A phenylalanine on one of the target's helices sits in the middle of this binding site, with an arginine one turn away and loops carrying aspartates on either side. The target is the PIP2-binding N-terminal domain-containing protein of exocyst component Sec3 from the fungal family Fomitopsidaceae, and the sequence may cover just one domain of it. The binder was a 67-residue minibinder with three helices.

Target sequence: MGINHESVRQKLESTMFVKLNSSGHPYEEHYVAHIKVWEAAHESKGKKSRYIVLSQASDGSGYIHKAKFNCNGAFSVGKTWRMEELREVEVVNSLVFEITPSTTTYRWQADNARDQTKFITSLIRLFNFVTGGTVPLRLIGVRDPDGPASCM

Starting binder: GLPDWLKWFGPEEARMQIAFLEKDIARYREQGEKVMSKEVFERYQRDLKDFREHLAILEAREALRNQ

Predicted complex (target, then binder):
Amino acid sequence: MGINHESVRQKLESTMFVKLNSSGHPYEEHYVAHIKVWEAAHESKGKKSRYIVLSQASDGSGYIHKAKFNCNGAFSVGKTWRMEELREVEVVNSLVFEITPSTTTYRWQADNARDQTKFITSLIRLFNFVTGGTVPLRLIGVRDPDGPASCM
Amino acid sequence: GLPDWLKWFGPEEARMQIAFLEKDIARYREQGEKVMSKEVFERYQRDLKDFREHLAILEAREALRNQ
Repeated sequence: MGINHESVRQKLESTMFVKLNSSGHPYEEHYVAHIKVWEAAHESKGKKSRYIVLSQASDGSGYIHKAKFNCNGAFSVGKTWRMEELREVEVVNSLVFEITPSTTTYRWQADNARDQTKFITSLIRLFNFVTGGTVPLRLIGVRDPDGPASCM
Repeated sequence: GLPDWLKWFGPEEARMQIAFLEKDIARYREQGEKVMSKEVFERYQRDLKDFREHLAILEAREALRNQ
């Protein structure tokens, strides 16, 4: 299967988003961003891959989907959060980050720092657009774009 | 002034968001509340104004940086 970022985006749009949008849903969801991550298997030290996918709907809502790539070539959604449920984003290091939707913290490992940075900034952008800055979000270890080292 | 959270949007991201807003605003004008509520439509109009001003500021900063 295509394993680069753009190939994954195209597959998400042709499988996951087609299914999301075909159920008589009143507001169409559109792809915003994704990241491939690794998470610990439940009750074990092993890791399994997942895809964290951001979407935006025409009614002004936004979502975080935790999806997996199935052997049949399609993505399926295992968990969905509304953007306004997000309480905290923490960058633990260049490869590890956490998000806290509602009361549960999820810890994920990216393949590389570039993917993590792009995803985290996309998440913060979508959160702010969806909430209009009216919902607090705790950011830990995330670089402020107006900070001293933020330059082109 | 402009909302602080716009700082997360660079020029390319602002242009993309403007295009999204323009498209959905046009859809509302054609199809009405099938697309979104009037409240969301009015919010999108305010957001579009804010993003356009934000982009203008970013472009002015880039012009000064290149002097």

All structures and binding changes here were predicted by a computational model, not observed in an experiment.

That phenylalanine is the target's Phe129, and in the starting design the binder surrounded it with Trp5, Gln17, Phe20, Leu21, Tyr44 and Phe51. The binder's first helix lay toward the target loop around Pro145, while its third reached Asp59 and Gly60 on the other side. Each variant carried one substitution and was compared with the parent, meaning the best design up to that point.

Predicted binding by the H54Y variant resembled that of the parent. His54, in the binder's third helix, had no consistent contact with the target, whereas the longer tyrosine reached the target's Pro148. The binder's Lys7, Trp8 and Arg61 also picked up contacts along that stretch of the target. These additions at the rim apparently counted for little, and His54 stayed.

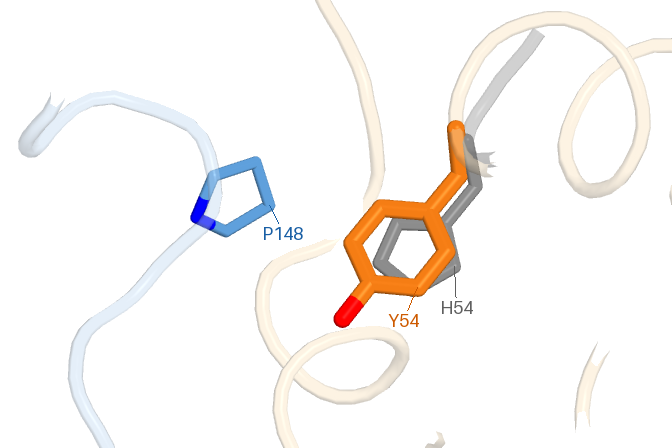
H54Y beside the target's Pro148, with the old side chain in gray, the new one in orange and target residues in blue. In every panel, a dashed line is a polar contact in that particular model; the text counts only contacts that most of the models share.

Against the target, the R43I variant was predicted to perform far worse than the parent. From the third helix, Arg43 had hydrogen-bonded to the backbone of the target's Phe129 and Val130. With isoleucine there, the model could not place the binder reliably. Arginine is long and donates hydrogen bonds to backbone carbonyls, so the likely problem was that a short hydrocarbon side chain could not supply that anchor.

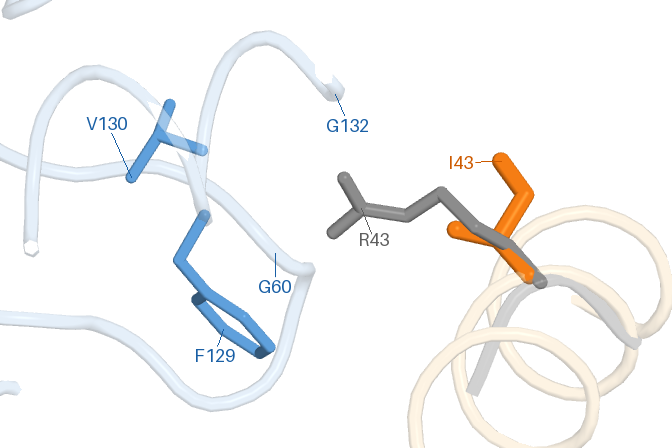
R43I, laid onto the parent's pose, with the target's Gly60, Phe129, Val130 and Gly132.

The model suggested that F9A severely hindered recognition of the target. Phe9, in the loop after the binder's first helix, had rested against the target's Arg125, and the alanine variant had no dependable bound arrangement. An aromatic face suits both the aliphatic stem and the flat charged tip of an arginine, and a methyl group probably left too little surface for either.

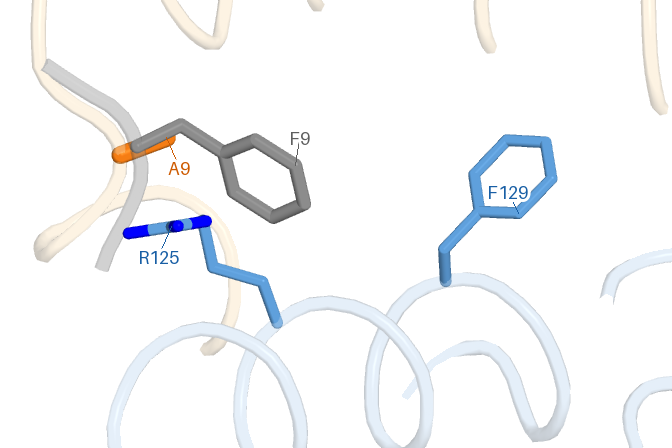
F9A, laid onto the parent's pose, with the target's Arg125 and Phe129.

Here's what W8Y did to this binder: it lowered predicted affinity. Trp8, in the first helix, had nestled among the target's Ile124, Leu139, Val142 and Pro145. Tyrosine kept Ile124 and Pro145 and gained a backbone hydrogen bond with Arg125, but lost Leu139 and Val142. The binder's Arg43 also let go of Val130. The smaller ring seemed unable to cover this hydrophobic patch.

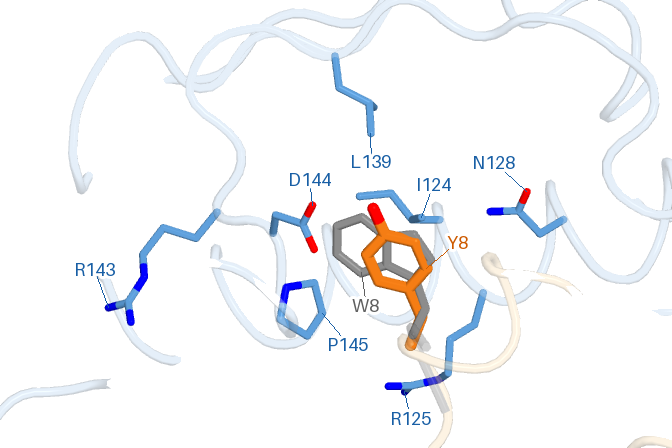
W8Y among target residues including Ile124, Arg125, Leu139 and Pro145.

For the M36I variant, the computed affinity declined. Met36, in the loop between the binder's second and third helices, had only grazed the target's Tyr27, Ser58 and Asp59. Isoleucine made firmer contact with Asp59, so lost contacts did not explain the result. A stiff, branched side chain may have fitted the loop less comfortably than methionine.

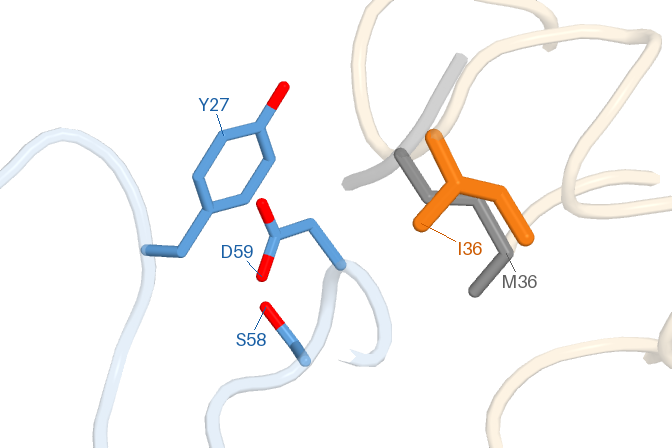
M36I near the target's Tyr27, Ser58 and Asp59.

With Q17K, the binder was expected to bind the target much less readily. Gln17, in the second helix, had leaned on the target's Phe129, and lysine did too. Elsewhere, however, the binder's Trp5 lost Phe129 and its Tyr44 stopped nestling against Gly60. A positive charge at the edge of this aromatic cluster may have unsettled the surrounding fit.

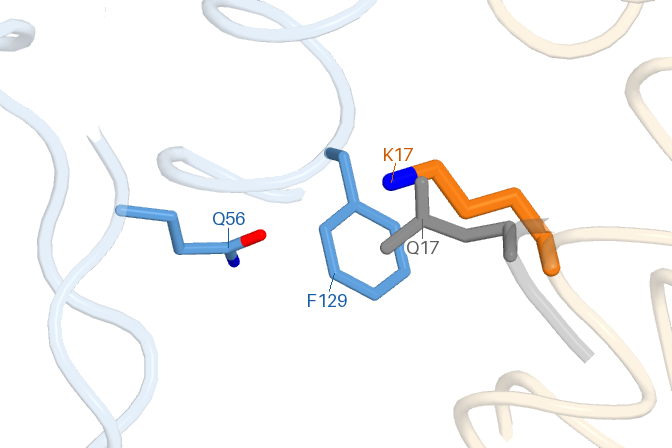
Q17K with the target's Gln56 and Phe129.

Predicted binding by the W8F variant trailed that of the parent by a wide margin. Where Trp8 had spanned the target's hydrophobic patch from Ile124 to Pro145, phenylalanine left the model unsure where the binder belonged. Both smaller aromatics had now fallen short, suggesting that the patch called for tryptophan's broad double ring.

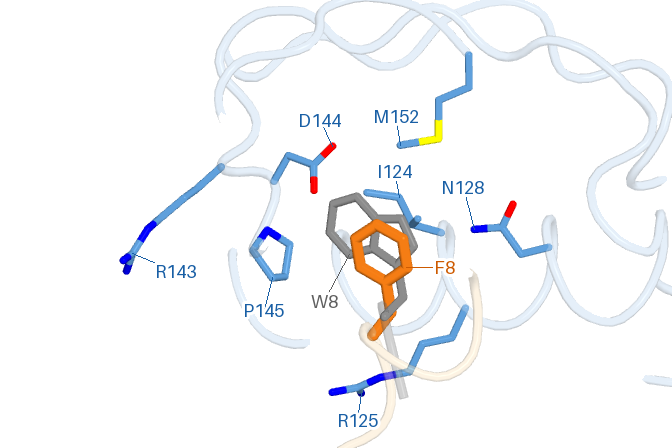
W8F among target residues including Ile124, Arg125, Asn128 and Pro145.

Against the target, the D24N variant performed better than the parent in the prediction. Asp24, in the second helix, had just brushed the target's Ser58. Asparagine settled against it, and the binder's Tyr44 gained a hydrogen bond to the Ser58 backbone. The two side chains are almost the same size, so removing a negative charge near the target's Asp59 plausibly allowed a closer approach. This variant became the parent.

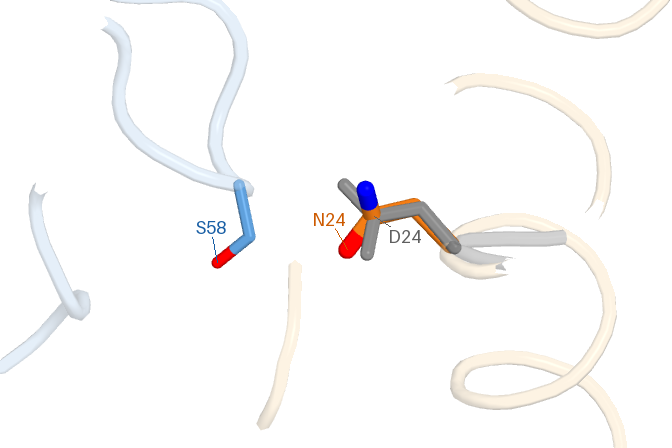
D24N beside the target's Ser58.

According to the model, K7I hindered recognition of the target. Lys7, in the first helix, had formed a salt bridge with the target's Asp144 and lain along Pro145 and Asp146. Isoleucine retained only Pro145. The binder's Trp8 also lost Leu139, and Arg43 lost its hydrogen bond to Phe129. An unfavorable pairing of the binder's Asp4 with Asp146 disappeared, but that apparently could not make up for losing a positive charge beside an acidic loop.

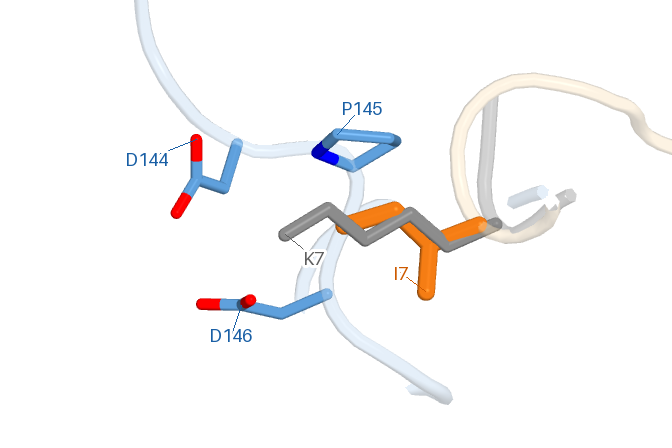
K7I with the target's Asp144, Pro145 and Asp146.

As for what Q17Y did, it kept predicted affinity about the same. Like glutamine, tyrosine lay against the target's Phe129, and the binder's Val35 gained a backbone hydrogen bond with Ser58. Position 17 had now accepted neutral side chains of quite different shapes, which pointed to charge as the trouble with lysine. With no clear gain, Gln17 stayed.

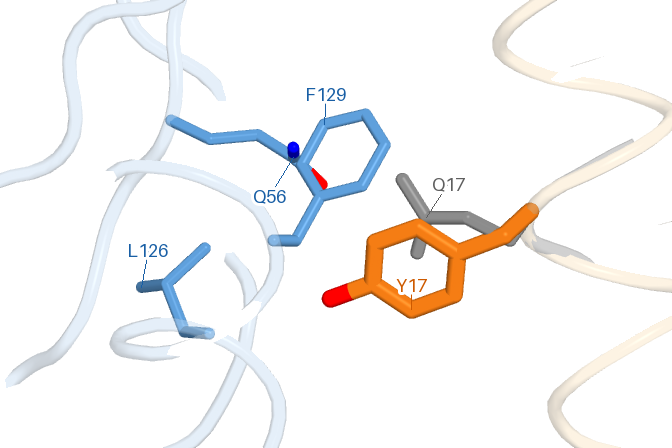
Q17Y with the target's Gln56, Leu126 and Phe129.

For the M36K variant, the modelled affinity fell. The loop methionine's glancing contacts with the target's Tyr27, Ser58 and Asp59 gave way to a lysine resting on Tyr27, with no salt bridge to Asp59. The contacts again offered no clear explanation. Perhaps the loop needed a side chain that was both flexible and nonpolar, since isoleucine and lysine each offered only one of those qualities.

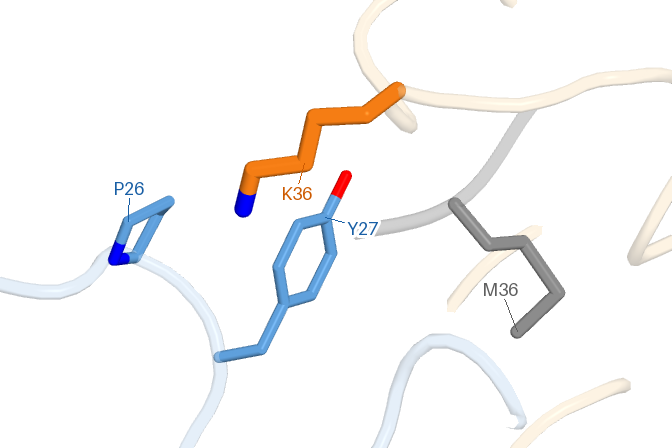
M36K near the target's Pro26 and Tyr27, with the parent laid onto the variant's pose.

Carrying E13N, the binder was predicted to bind the target much as before. Glu13, in the second helix, had lain against the target's Arg125 without forming a salt bridge. Asparagine kept that contact and added a hydrogen bond to the arginine, while the binder's Val40 lost touch with Asp59. The negative charge therefore seemed dispensable, but the exchange brought no advantage and Glu13 was kept.

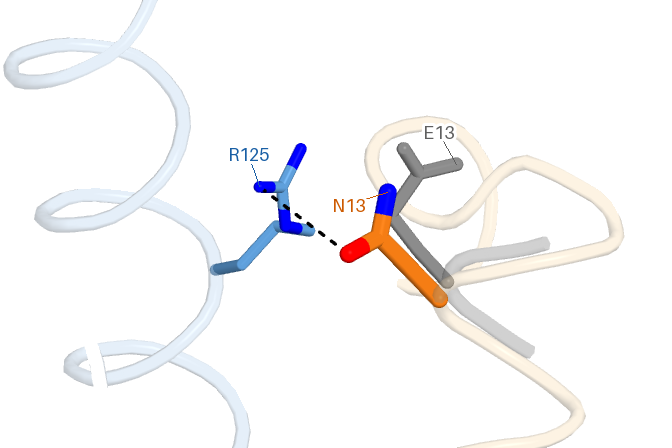
E13N beside the target's Arg125.

Computed binding by the E13Y variant trailed that of the parent. Tyrosine still touched the target's Arg125, but the binder's Trp5 lost Gly133, and Met36 took over from Val40 against Asp59. The bulky ring may have nudged the binder out of position.

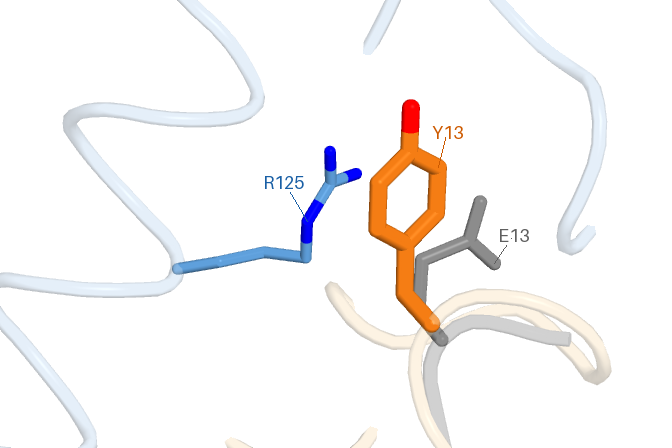
E13Y beside the target's Arg125.

Against the target, the F9V variant was expected to perform far worse than the parent. Valine preserved a contact with the target's Arg125, yet the binder's Trp5 lost Gly132 and Trp8 lost Leu139. Taken with the alanine result, this suggested that the large ring of Phe9 both covered the arginine and helped seat the neighboring tryptophans.

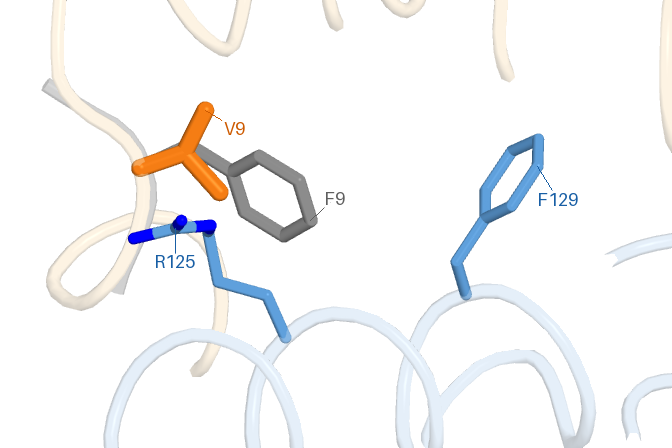
F9V with the target's Arg125 and Phe129.

The model suggested that E13R hindered recognition of the target. The new arginine lay against the target's Arg125 as glutamate had, but brought two positive charges together, a likely source of repulsion. The binder's Val40 lost Asp59 again, though that had also happened with E13N at no evident cost.

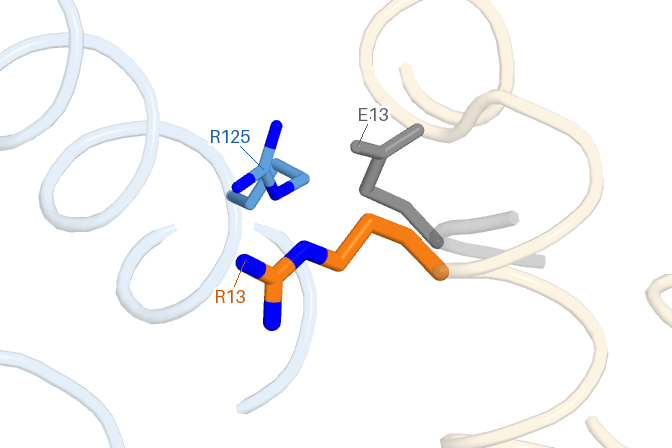
E13R beside the target's Arg125.

Here's what F20W did to this binder: it raised predicted affinity. Phe20, in the second helix, had touched the target's Gln56 and Phe129. Tryptophan kept both and extended to His30, Ala57 and Ser58. The binder's Val35 gained a backbone hydrogen bond with Ser58, while Arg43 gave up its bond to Phe129 but held on to Val130. The larger ring appeared to fill spare room between the target's helix and strands, and this variant became the parent.

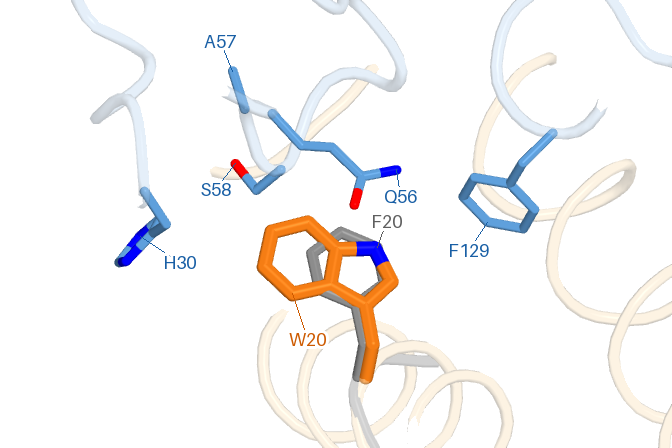
F20W with the target's His30, Gln56, Ala57, Ser58 and Phe129.

For the W20I variant, the computed affinity declined steeply. Isoleucine held none of tryptophan's contacts, and the binder's Asn24 came away from the target's Ser58. Arg43 regained its hydrogen bond to Phe129, but that did not rescue the variant. Hydrophobicity alone seemed insufficient at position 20, where the predictions followed ring size and reach, so Trp20 stayed.

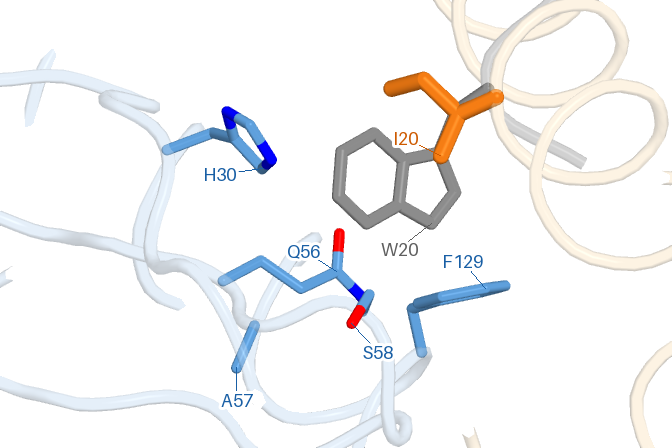
W20I with the target's His30, Gln56, Ala57, Ser58 and Phe129.

The best design overall carried D24N and F20W. It had a confidently modelled interface and was predicted to bind far better than the starting design.

Final binder: GLPDWLKWFGPEEARMQIAWLEKNIARYREQGEKVMSKEVFERYQRDLKDFREHLAILEAREALRNQ

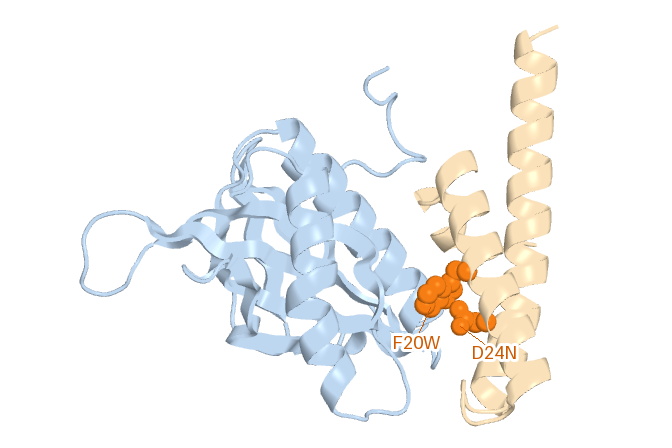
The whole final complex, with the target in pale blue, the binder in pale orange and the side chains that differ from the start as orange spheres.

For this target, the predictions favor large aromatics at binder positions 8, 9 and 20. Tryptophan at 8 covers the target's Ile124, Leu139, Val142 and Pro145, phenylalanine at 9 lies against Arg125, and tryptophan at 20 links Phe129 to His30 and the stretch from Gln56 to Ser58. The binder's Trp5, Leu21, Tyr44 and Phe51 also surround Phe129, although they were never varied.

Around that core, the predictions favor specific polar partners: arginine at binder position 43 for the target backbone at Val130, lysine at 7 for Asp144, and neutral asparagine over aspartate at 24 beside Ser58. They allow glutamate or asparagine at 13 and glutamine or tyrosine at 17, and prefer methionine at 36. They argue against shrinking the three key aromatics, swapping Lys7 or Arg43 for a hydrophobic residue, adding positive charge at 13 or 17, and placing a bulky ring at 13 against the target's Arg125.